# Side-chain replacements in a minibinder against ribosomal protein uS8

The site on bacterial small ribosomal subunit protein uS8 posed a mixed chemical problem. Aromatic and aliphatic side chains lay beside charged residues and loops with exposed backbone groups, so a binder had to cover nonpolar surface while accommodating the polar atoms around it.

Target sequence: MAFIIDPIADMLTRIKNAVKRKHKNVAFPYSNIKERILEIMAKEGFIVGYTIEGNGVEKTLVVELKYKGSTSAIFDLKRVSKPSLRVYVSANEVPNVLNGFGLAIISTSKGLLTDKQARKENIGGEVIAYIW

The starting design was a helical minibinder of 87 residues: SYHLENLNEKETQVILNEIKRRIEKARVREESEEVVEMLHKLLPFMTRSQMKEILAFARRIIKQNGGAEYLNPIQIFADRLEKRLNQ

All structures and outcomes were computed, and none was tested by experiment.

In the starting model, binder helices 2 and 4 covered target Phe75, Leu98, Phe101 and Trp132, while helix 4 also reached target Glu44, Phe46 and Lys68. Each candidate was made from the best design so far and compared with it.

## Ile76Gln

Ile76Gln left the predicted hold on the target far looser than in the starting design. On binder helix 4, Ile76 had rested against target Lys68, Thr71 and Phe75. Glutamine found no lasting partner, and the binder adopted a different pose. A polar amide was probably a poor substitute for a hydrocarbon group beside the phenylalanine ring. The replacement was not kept.

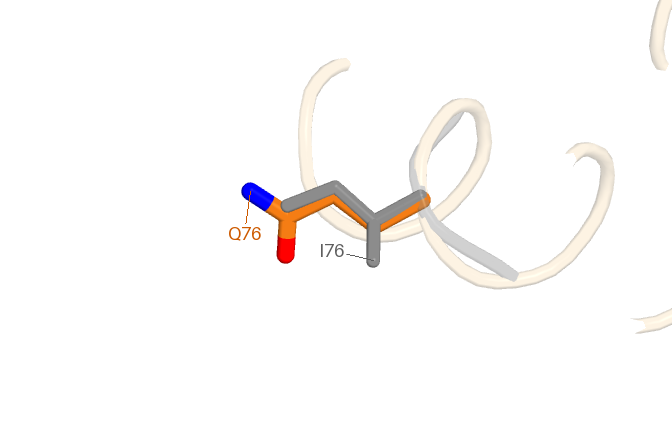
Ile76Gln, with the old binder laid onto the new pose, the old side chain in gray and the new in orange; target residues, blue in close-ups, are too distant to be drawn here. The close-ups each come from a single predicted structure, whose polar contacts are dashed; only those that persist from model to model count as bonds in the text.

## His40Val and Asn72Glu

With His40Val and Asn72Glu together, the modelled interaction was essentially undisturbed. His40, on binder helix 2, had touched target Phe75, Leu98, Phe101 and Trp132, whereas the smaller valine reached only Leu98. Asn72, on helix 4, had packed against target Lys68 and hydrogen-bonded to its backbone, but glutamate merely grazed that loop.

Elsewhere, binder Arg29 gained hydrogen bonds to target Ser70 and Thr71 and no longer sat near the like charge of target Lys22, while binder Gln75 bonded to target Lys68. These gains may have offset the losses. Neither replacement was retained.

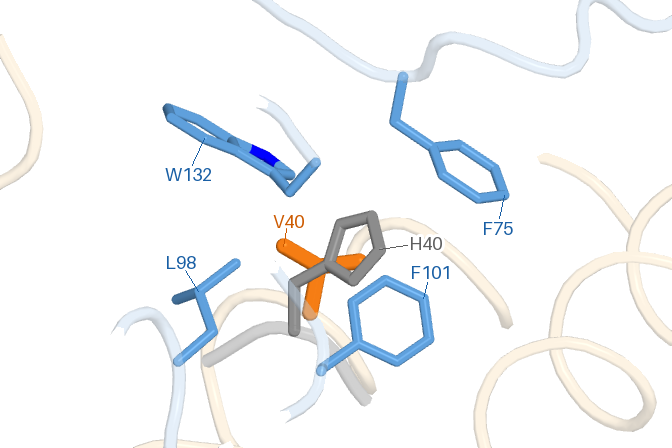
His40Val, shown with target Phe75, Leu98, Phe101 and Trp132.

## Glu69Asp

Carrying Glu69Asp, the predicted complex appeared about as stable as the best design so far. Glu69, on binder helix 4, had only brushed target Gly69 and Ser70, and the shorter aspartate made no persistent contact. With the charge preserved at a peripheral position, there was apparently little to lose. The design kept Glu69.

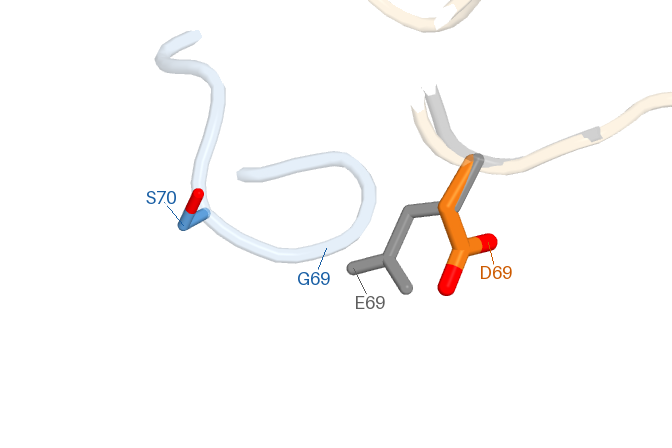
Glu69Asp, shown with target Gly69 and Ser70.

## Met46His

In the Met46His candidate, binding was predicted to be far weaker than in the best design so far. This binder loop residue hydrogen-bonded through its own backbone to target Asn99 both before and after the replacement, and binder Arg29 gained a bond to target Ser70. The contacts therefore did not explain the loss. Methionine, which was retained, may have helped to support the binder's own loop.

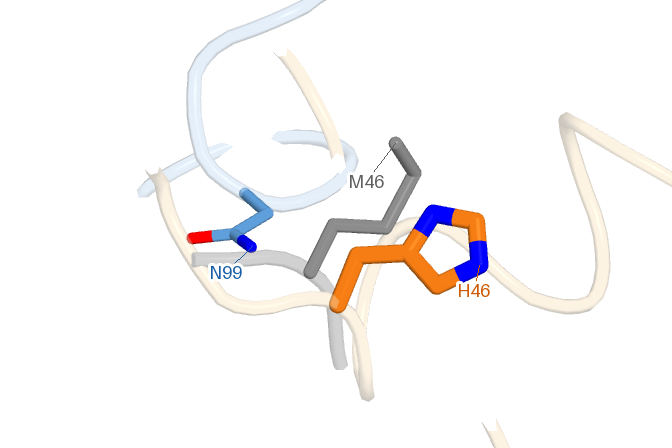
Met46His, shown with target Asn99.

## Leu81Val

Leu81Val made the binder's computed grip far looser. Leu81, on binder helix 4, had lain against target Phe101, but the valine candidate could not be placed reliably on the target, so its contacts were unknown. Valine is shorter than leucine and less favorable in a helix, and either property could have mattered. Leucine stayed.

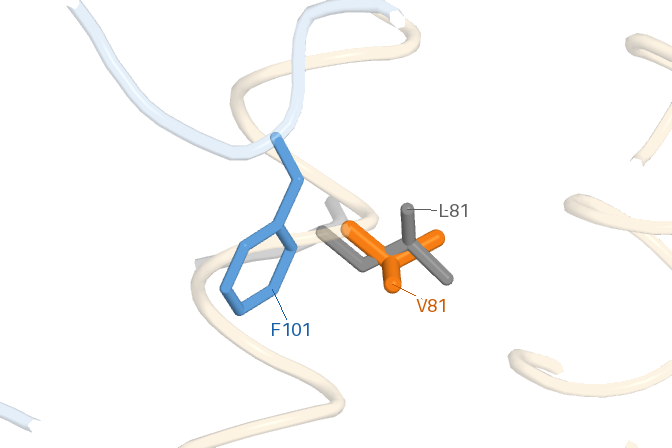
Leu81Val, with the candidate laid onto the earlier design's pose and target Phe101 drawn.

## Phe77Tyr

Owing to Phe77Tyr, the predicted interaction was severely undermined. Phe77, on binder helix 4, had packed against target Phe101. Tyrosine touched both Phe101 and target Phe75, while binder His40 lost contact with target Leu98 and binder Arg29 bonded to target Ser70. These shifts did not readily explain so large a decline. One possible cause was the cost of removing a hydroxyl group from water and placing it among nonpolar rings. The candidate was set aside.

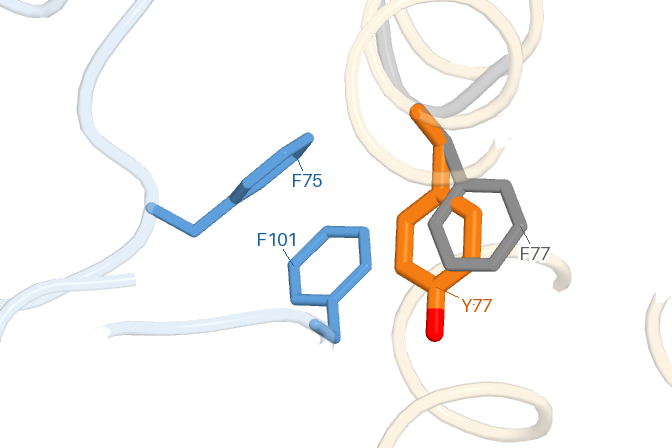
Phe77Tyr, shown with target Phe75 and Phe101.

## Met51His

With Met51His, the modelled complex appeared roughly as stable as the best design so far. At this position on binder helix 3, histidine lay against target Asn99 as methionine had. Among the accompanying shifts, binder Arg80 moved its hydrogen bond from the backbone of target Ala73 to that of Glu44, and binder Arg84 exchanged its salt bridge with target Glu44 for a bond to the backbone of target Gly100. The rearrangement brought no clear advantage, and the starting design remained in place.

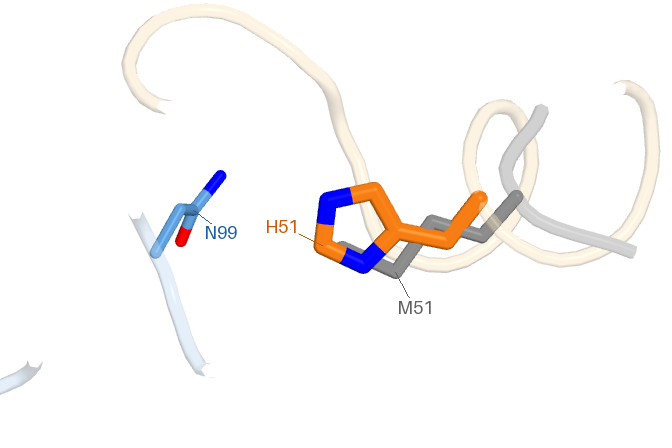
Met51His, shown with target Asn99.

## Ile76Val and Lys83Arg

In the candidate combining Ile76Val and Lys83Arg, predicted binding was stronger than in the best design so far. Both positions lay on binder helix 4. Valine kept the contacts of isoleucine with target Lys68, Thr71 and Phe75. Lys83 had hydrogen-bonded to the backbone of target Glu44, whereas arginine bonded to the backbones of target Lys43 and Glu44 and also packed against Glu44. Binder Arg29 gained bonds to target Ser70 and Thr71, although binder Pro73 lost contact with Thr71.

The broad guanidinium group of arginine can span neighboring carbonyls, which offered a plausible explanation, but neither replacement was tested alone. Both were carried forward.

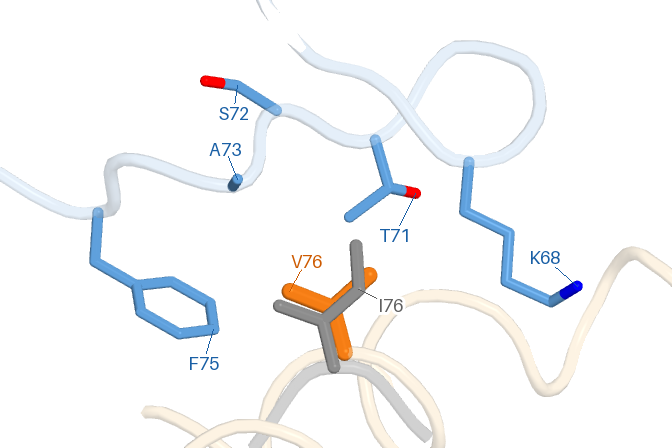
Ile76Val, shown with target Lys68, Thr71, Ser72, Ala73 and Phe75.

## Arg80Leu

Arg80Leu loosened the expected hold on the target. Arg80, on binder helix 4, had lain across target Phe46 and Phe101 while hydrogen-bonding to the backbone of target Ala73. Leucine preserved the contacts with the rings but could not supply the bond. Binder Val76 also lost target Phe75, while binder Arg83 gained contact with target Gly45. The result suggested that nonpolar packing was only part of the contribution of Arg80, which was retained.

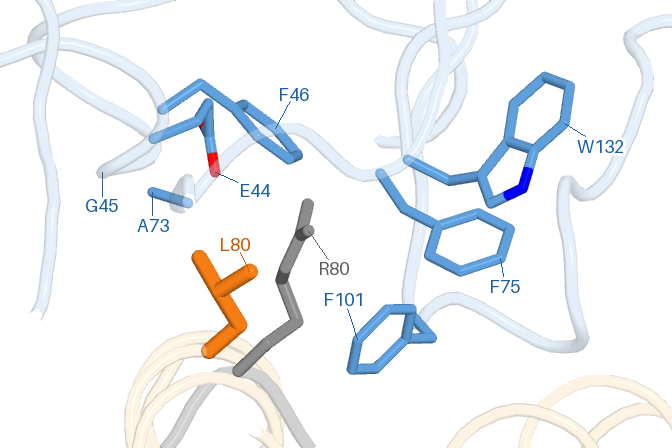
Arg80Leu, shown with target residues including Phe46, Ala73, Phe75 and Phe101.

## Arg80Lys

As a result of Arg80Lys, the computed interaction was greatly weakened. Lysine maintained none of arginine's contacts with target Phe46, Ala73 and Phe101, and the binder settled in another pose. Positive charge alone was evidently insufficient. The position seemed to suit the flat end group of arginine, which can lie against aromatic rings while donating hydrogen bonds. Lysine was not adopted.

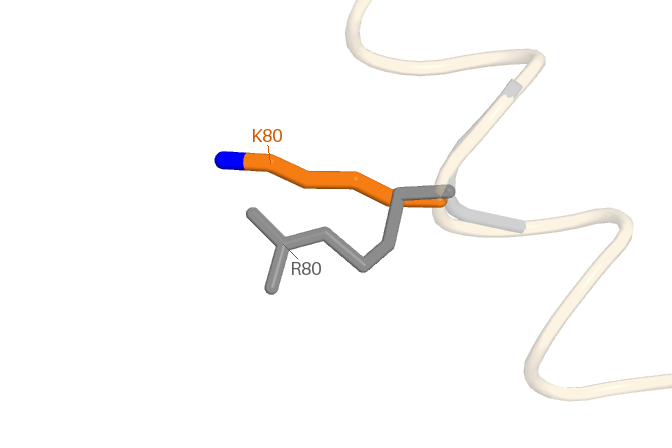
Arg80Lys, with the old binder laid onto the new pose and no target residue near enough to be drawn.

## Arg84Thr

Carrying Arg84Thr, the complex was predicted to be more stable than the best design so far. Arg84, near the end of binder helix 4, had formed a salt bridge with target Glu44 and bonded to the backbones of target Gly100 and Gly102. Threonine kept the Gly100 bond and the packing against target Gly100 and Phe101, but gave up the rest. Meanwhile, binder Arg80 switched its bond from the backbone of target Ala73 to that of Glu44.

A compact side chain may have fitted this loop with less loss of flexibility, or left room for Arg80. In either case, the salt bridge appeared dispensable. Thr84 was carried forward.

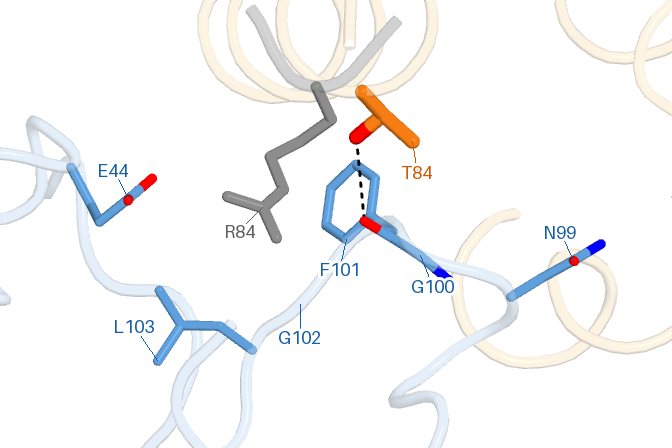
Arg84Thr, shown with target Glu44 and the stretch from Asn99 to Leu103.

## Gln75Asp

Gln75Asp tightened the predicted hold on the target. Gln75, on binder helix 4, had rested against target Lys68. Aspartate preserved that contact and added a salt bridge to the same lysine. With no other contact changing, the pairing of opposite charges was the likely source of the gain. Asp75 joined Val76, Arg83 and Thr84 in the best design so far.

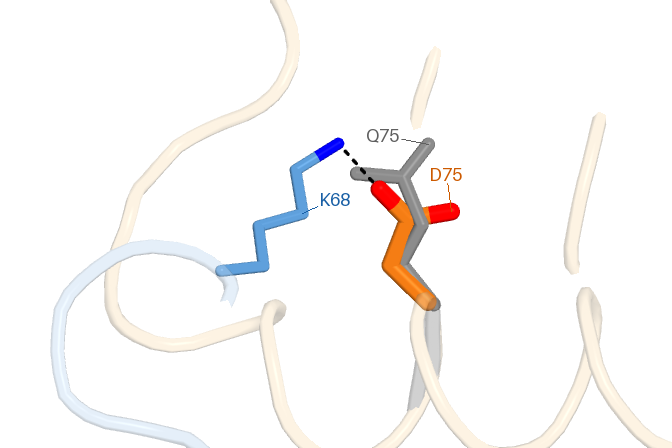
Gln75Asp, shown with target Lys68.

## Phe77Arg and Arg80Tyr

With Phe77Arg and Arg80Tyr, the modelled interaction was badly undermined. Binder Phe77 had by then been touching target Phe75 and Phe101; arginine kept Phe101, lost Phe75 and bonded to the backbone of target Ala73. Tyrosine at binder position 80 still met target Phe46 and Phe101 but lacked the bond to the backbone of target Glu44. Binder Arg83 lost its bond there too, and binder Val76 parted from target Phe75.

Placing a charge among aromatic rings and losing the Glu44 bonds could both have been costly, but the effects could not be separated. Neither replacement was kept.

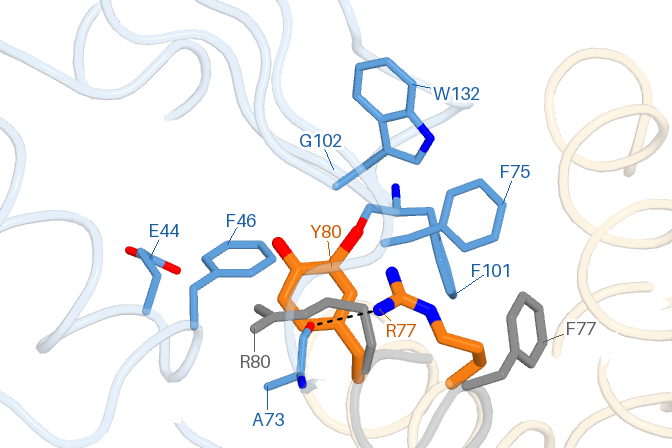
Arg80Tyr and Phe77Arg, shown with target residues including Glu44, Phe46, Ala73, Phe75 and Phe101.

## Asn72His and Thr84Tyr

In the candidate with Asn72His and Thr84Tyr, computed binding was far weaker than in the best design so far. Histidine reproduced the contacts of asparagine with target Lys68. Tyrosine still touched target Gly100, but lost threonine's contact with target Phe101 and bonded to the backbone of Asn99 instead of Gly100. Gains elsewhere, including a salt bridge from binder Asp79 to target Lys68, did not compensate. The bulky ring may have fitted the loop poorly, although a cost from histidine could not be excluded. Both replacements were dropped.

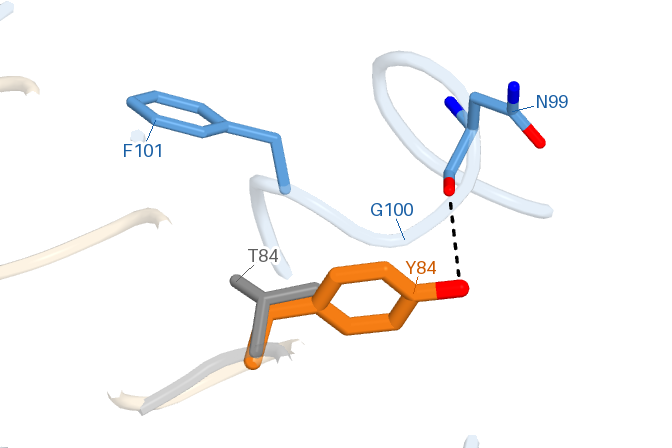
Thr84Tyr, shown with target Asn99, Gly100 and Phe101.

## Leu43Ile

Leu43Ile left the modelled grip looser. At this position on binder helix 2, both isomers packed against target Leu98 and Phe101 and bonded through their backbone to target Asn99. However, binder Val76 and Phe77 both lost contact with target Phe75. Branching closer to the backbone may have altered how the neighboring helix sat on the target. Leu43 was retained.

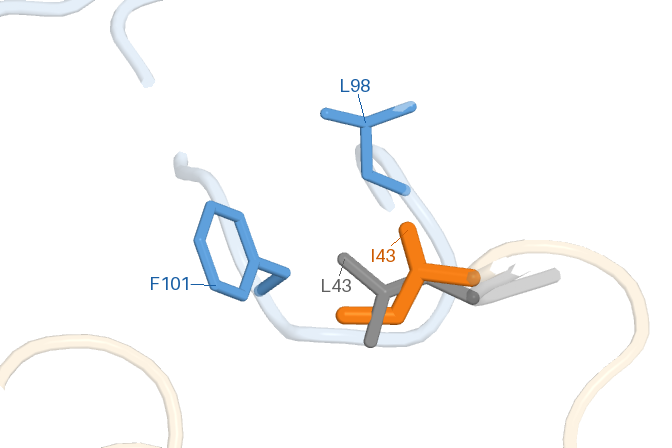
Leu43Ile, shown with target Leu98 and Phe101.

## Leu43Phe

Because of Leu43Phe, the predicted interaction was sharply weakened. Phenylalanine kept leucine's contacts with target Leu98 and Phe101 and the bond to target Asn99, and also packed against Asn99. Binder Leu81, however, no longer touched target Phe101. The larger ring may have crowded the side chains that shared this target residue. The replacement was not carried forward.

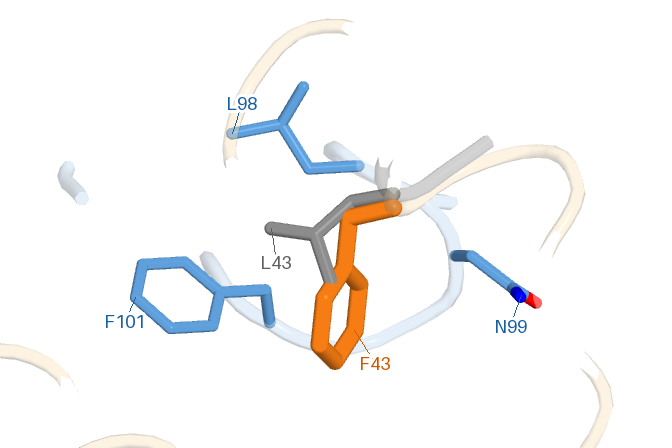
Leu43Phe, shown with target Leu98, Asn99 and Phe101.

## Leu43Tyr

Bearing Leu43Tyr, the computed complex appeared far less stable than the best design so far. Tyrosine extended leucine's packing to the whole target stretch from Leu98 to Phe101 and bonded to the backbones of Asn99 and Phe101. Target Phe75 gained contact with binder Glu37 but lost binder Val76 and Phe77. As with phenylalanine, extra local contact seemed to come at the expense of the fit of helix 4. Leucine again stayed.

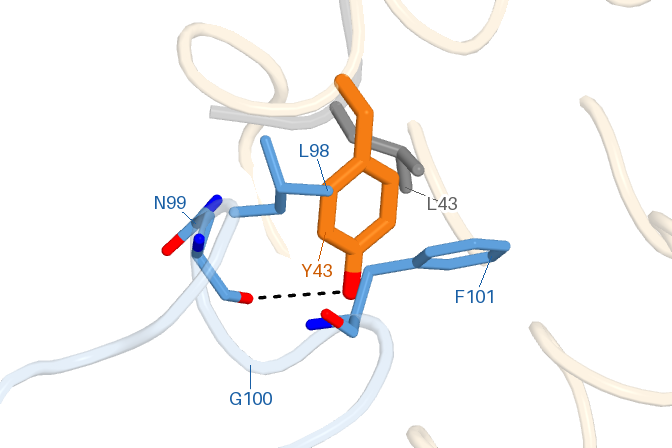
Leu43Tyr, shown with target Leu98, Asn99, Gly100 and Phe101.

## Phe77Tyr alongside Asp75, Val76, Arg83 and Thr84

In this Phe77Tyr candidate, binding was predicted to be far weaker than in the best design so far. Both rings touched target Phe75 and Phe101, and binder His40 gained contact with target Leu98 and a hydrogen bond to target Trp132, so the contacts did not account for the decline. Tyrosine made no hydrogen bond to the target in either background, consistent with a penalty for burying its hydroxyl group. Phe77 was retained.

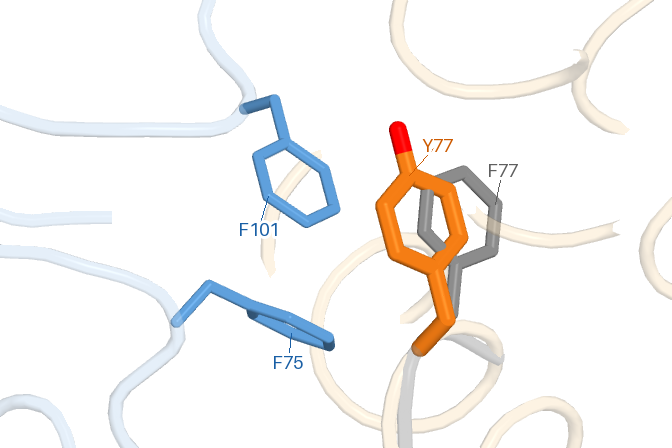
Phe77Tyr, shown beside target Phe75 and Phe101.

## The design with Gln75Asp, Ile76Val, Lys83Arg and Arg84Thr

The best design overall carried Gln75Asp, Ile76Val, Lys83Arg and Arg84Thr, all on helix 4. It was predicted to bind far better than the starting design, and its interface was modelled with confidence.

Final sequence: SYHLENLNEKETQVILNEIKRRIEKARVREESEEVVEMLHKLLPFMTRSQMKEILAFARRIIKQNGGAEYLNPIDVFADRLERTLNQ

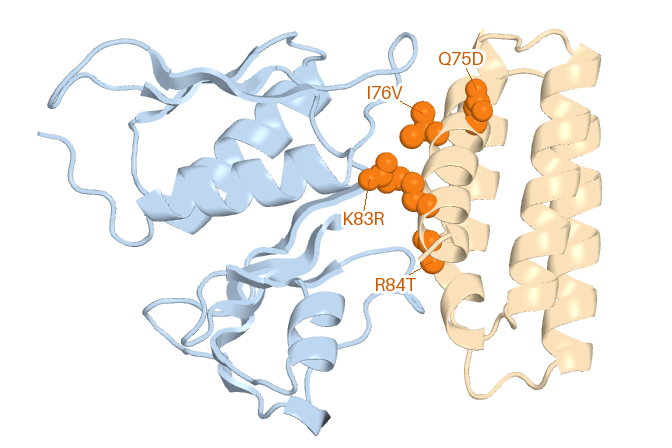
The whole final complex, with the target in pale blue, the binder in pale orange and the side chains that differ from the start as orange spheres.

## What the predictions favored

Around target Phe75, Leu98 and Phe101, the predictions favored closely fitted nonpolar side chains: leucine at binder positions 43 and 81, phenylalanine at 77, and an aliphatic residue such as valine at 76. Arginine was preferred at binder position 80, where it combined packing against target Phe46 and Phe101 with a hydrogen bond to the target backbone.

Beside this core, they favored aspartate at binder position 75, opposite target Lys68, and a compact threonine at 84, against target Gly100 and Phe101. Arginine at binder position 83, bonded to the backbones of target Lys43 and Glu44, was favored in combination with Val76. Binder positions 51 and 69 tolerated the replacements tried, as did 40 and 72 when changed together to valine and glutamate.

The predictions argued against added polarity at binder positions 76 and 77, aromatic rings or altered branching at 43, valine at 81, lysine or leucine at 80, and histidine in place of Met46. Tyrosine at 80 or 84 fared poorly, although each was tried only in a pair. Near the target's aromatic patch, neither chemical similarity nor additional contacts ensured that predicted binding would be preserved.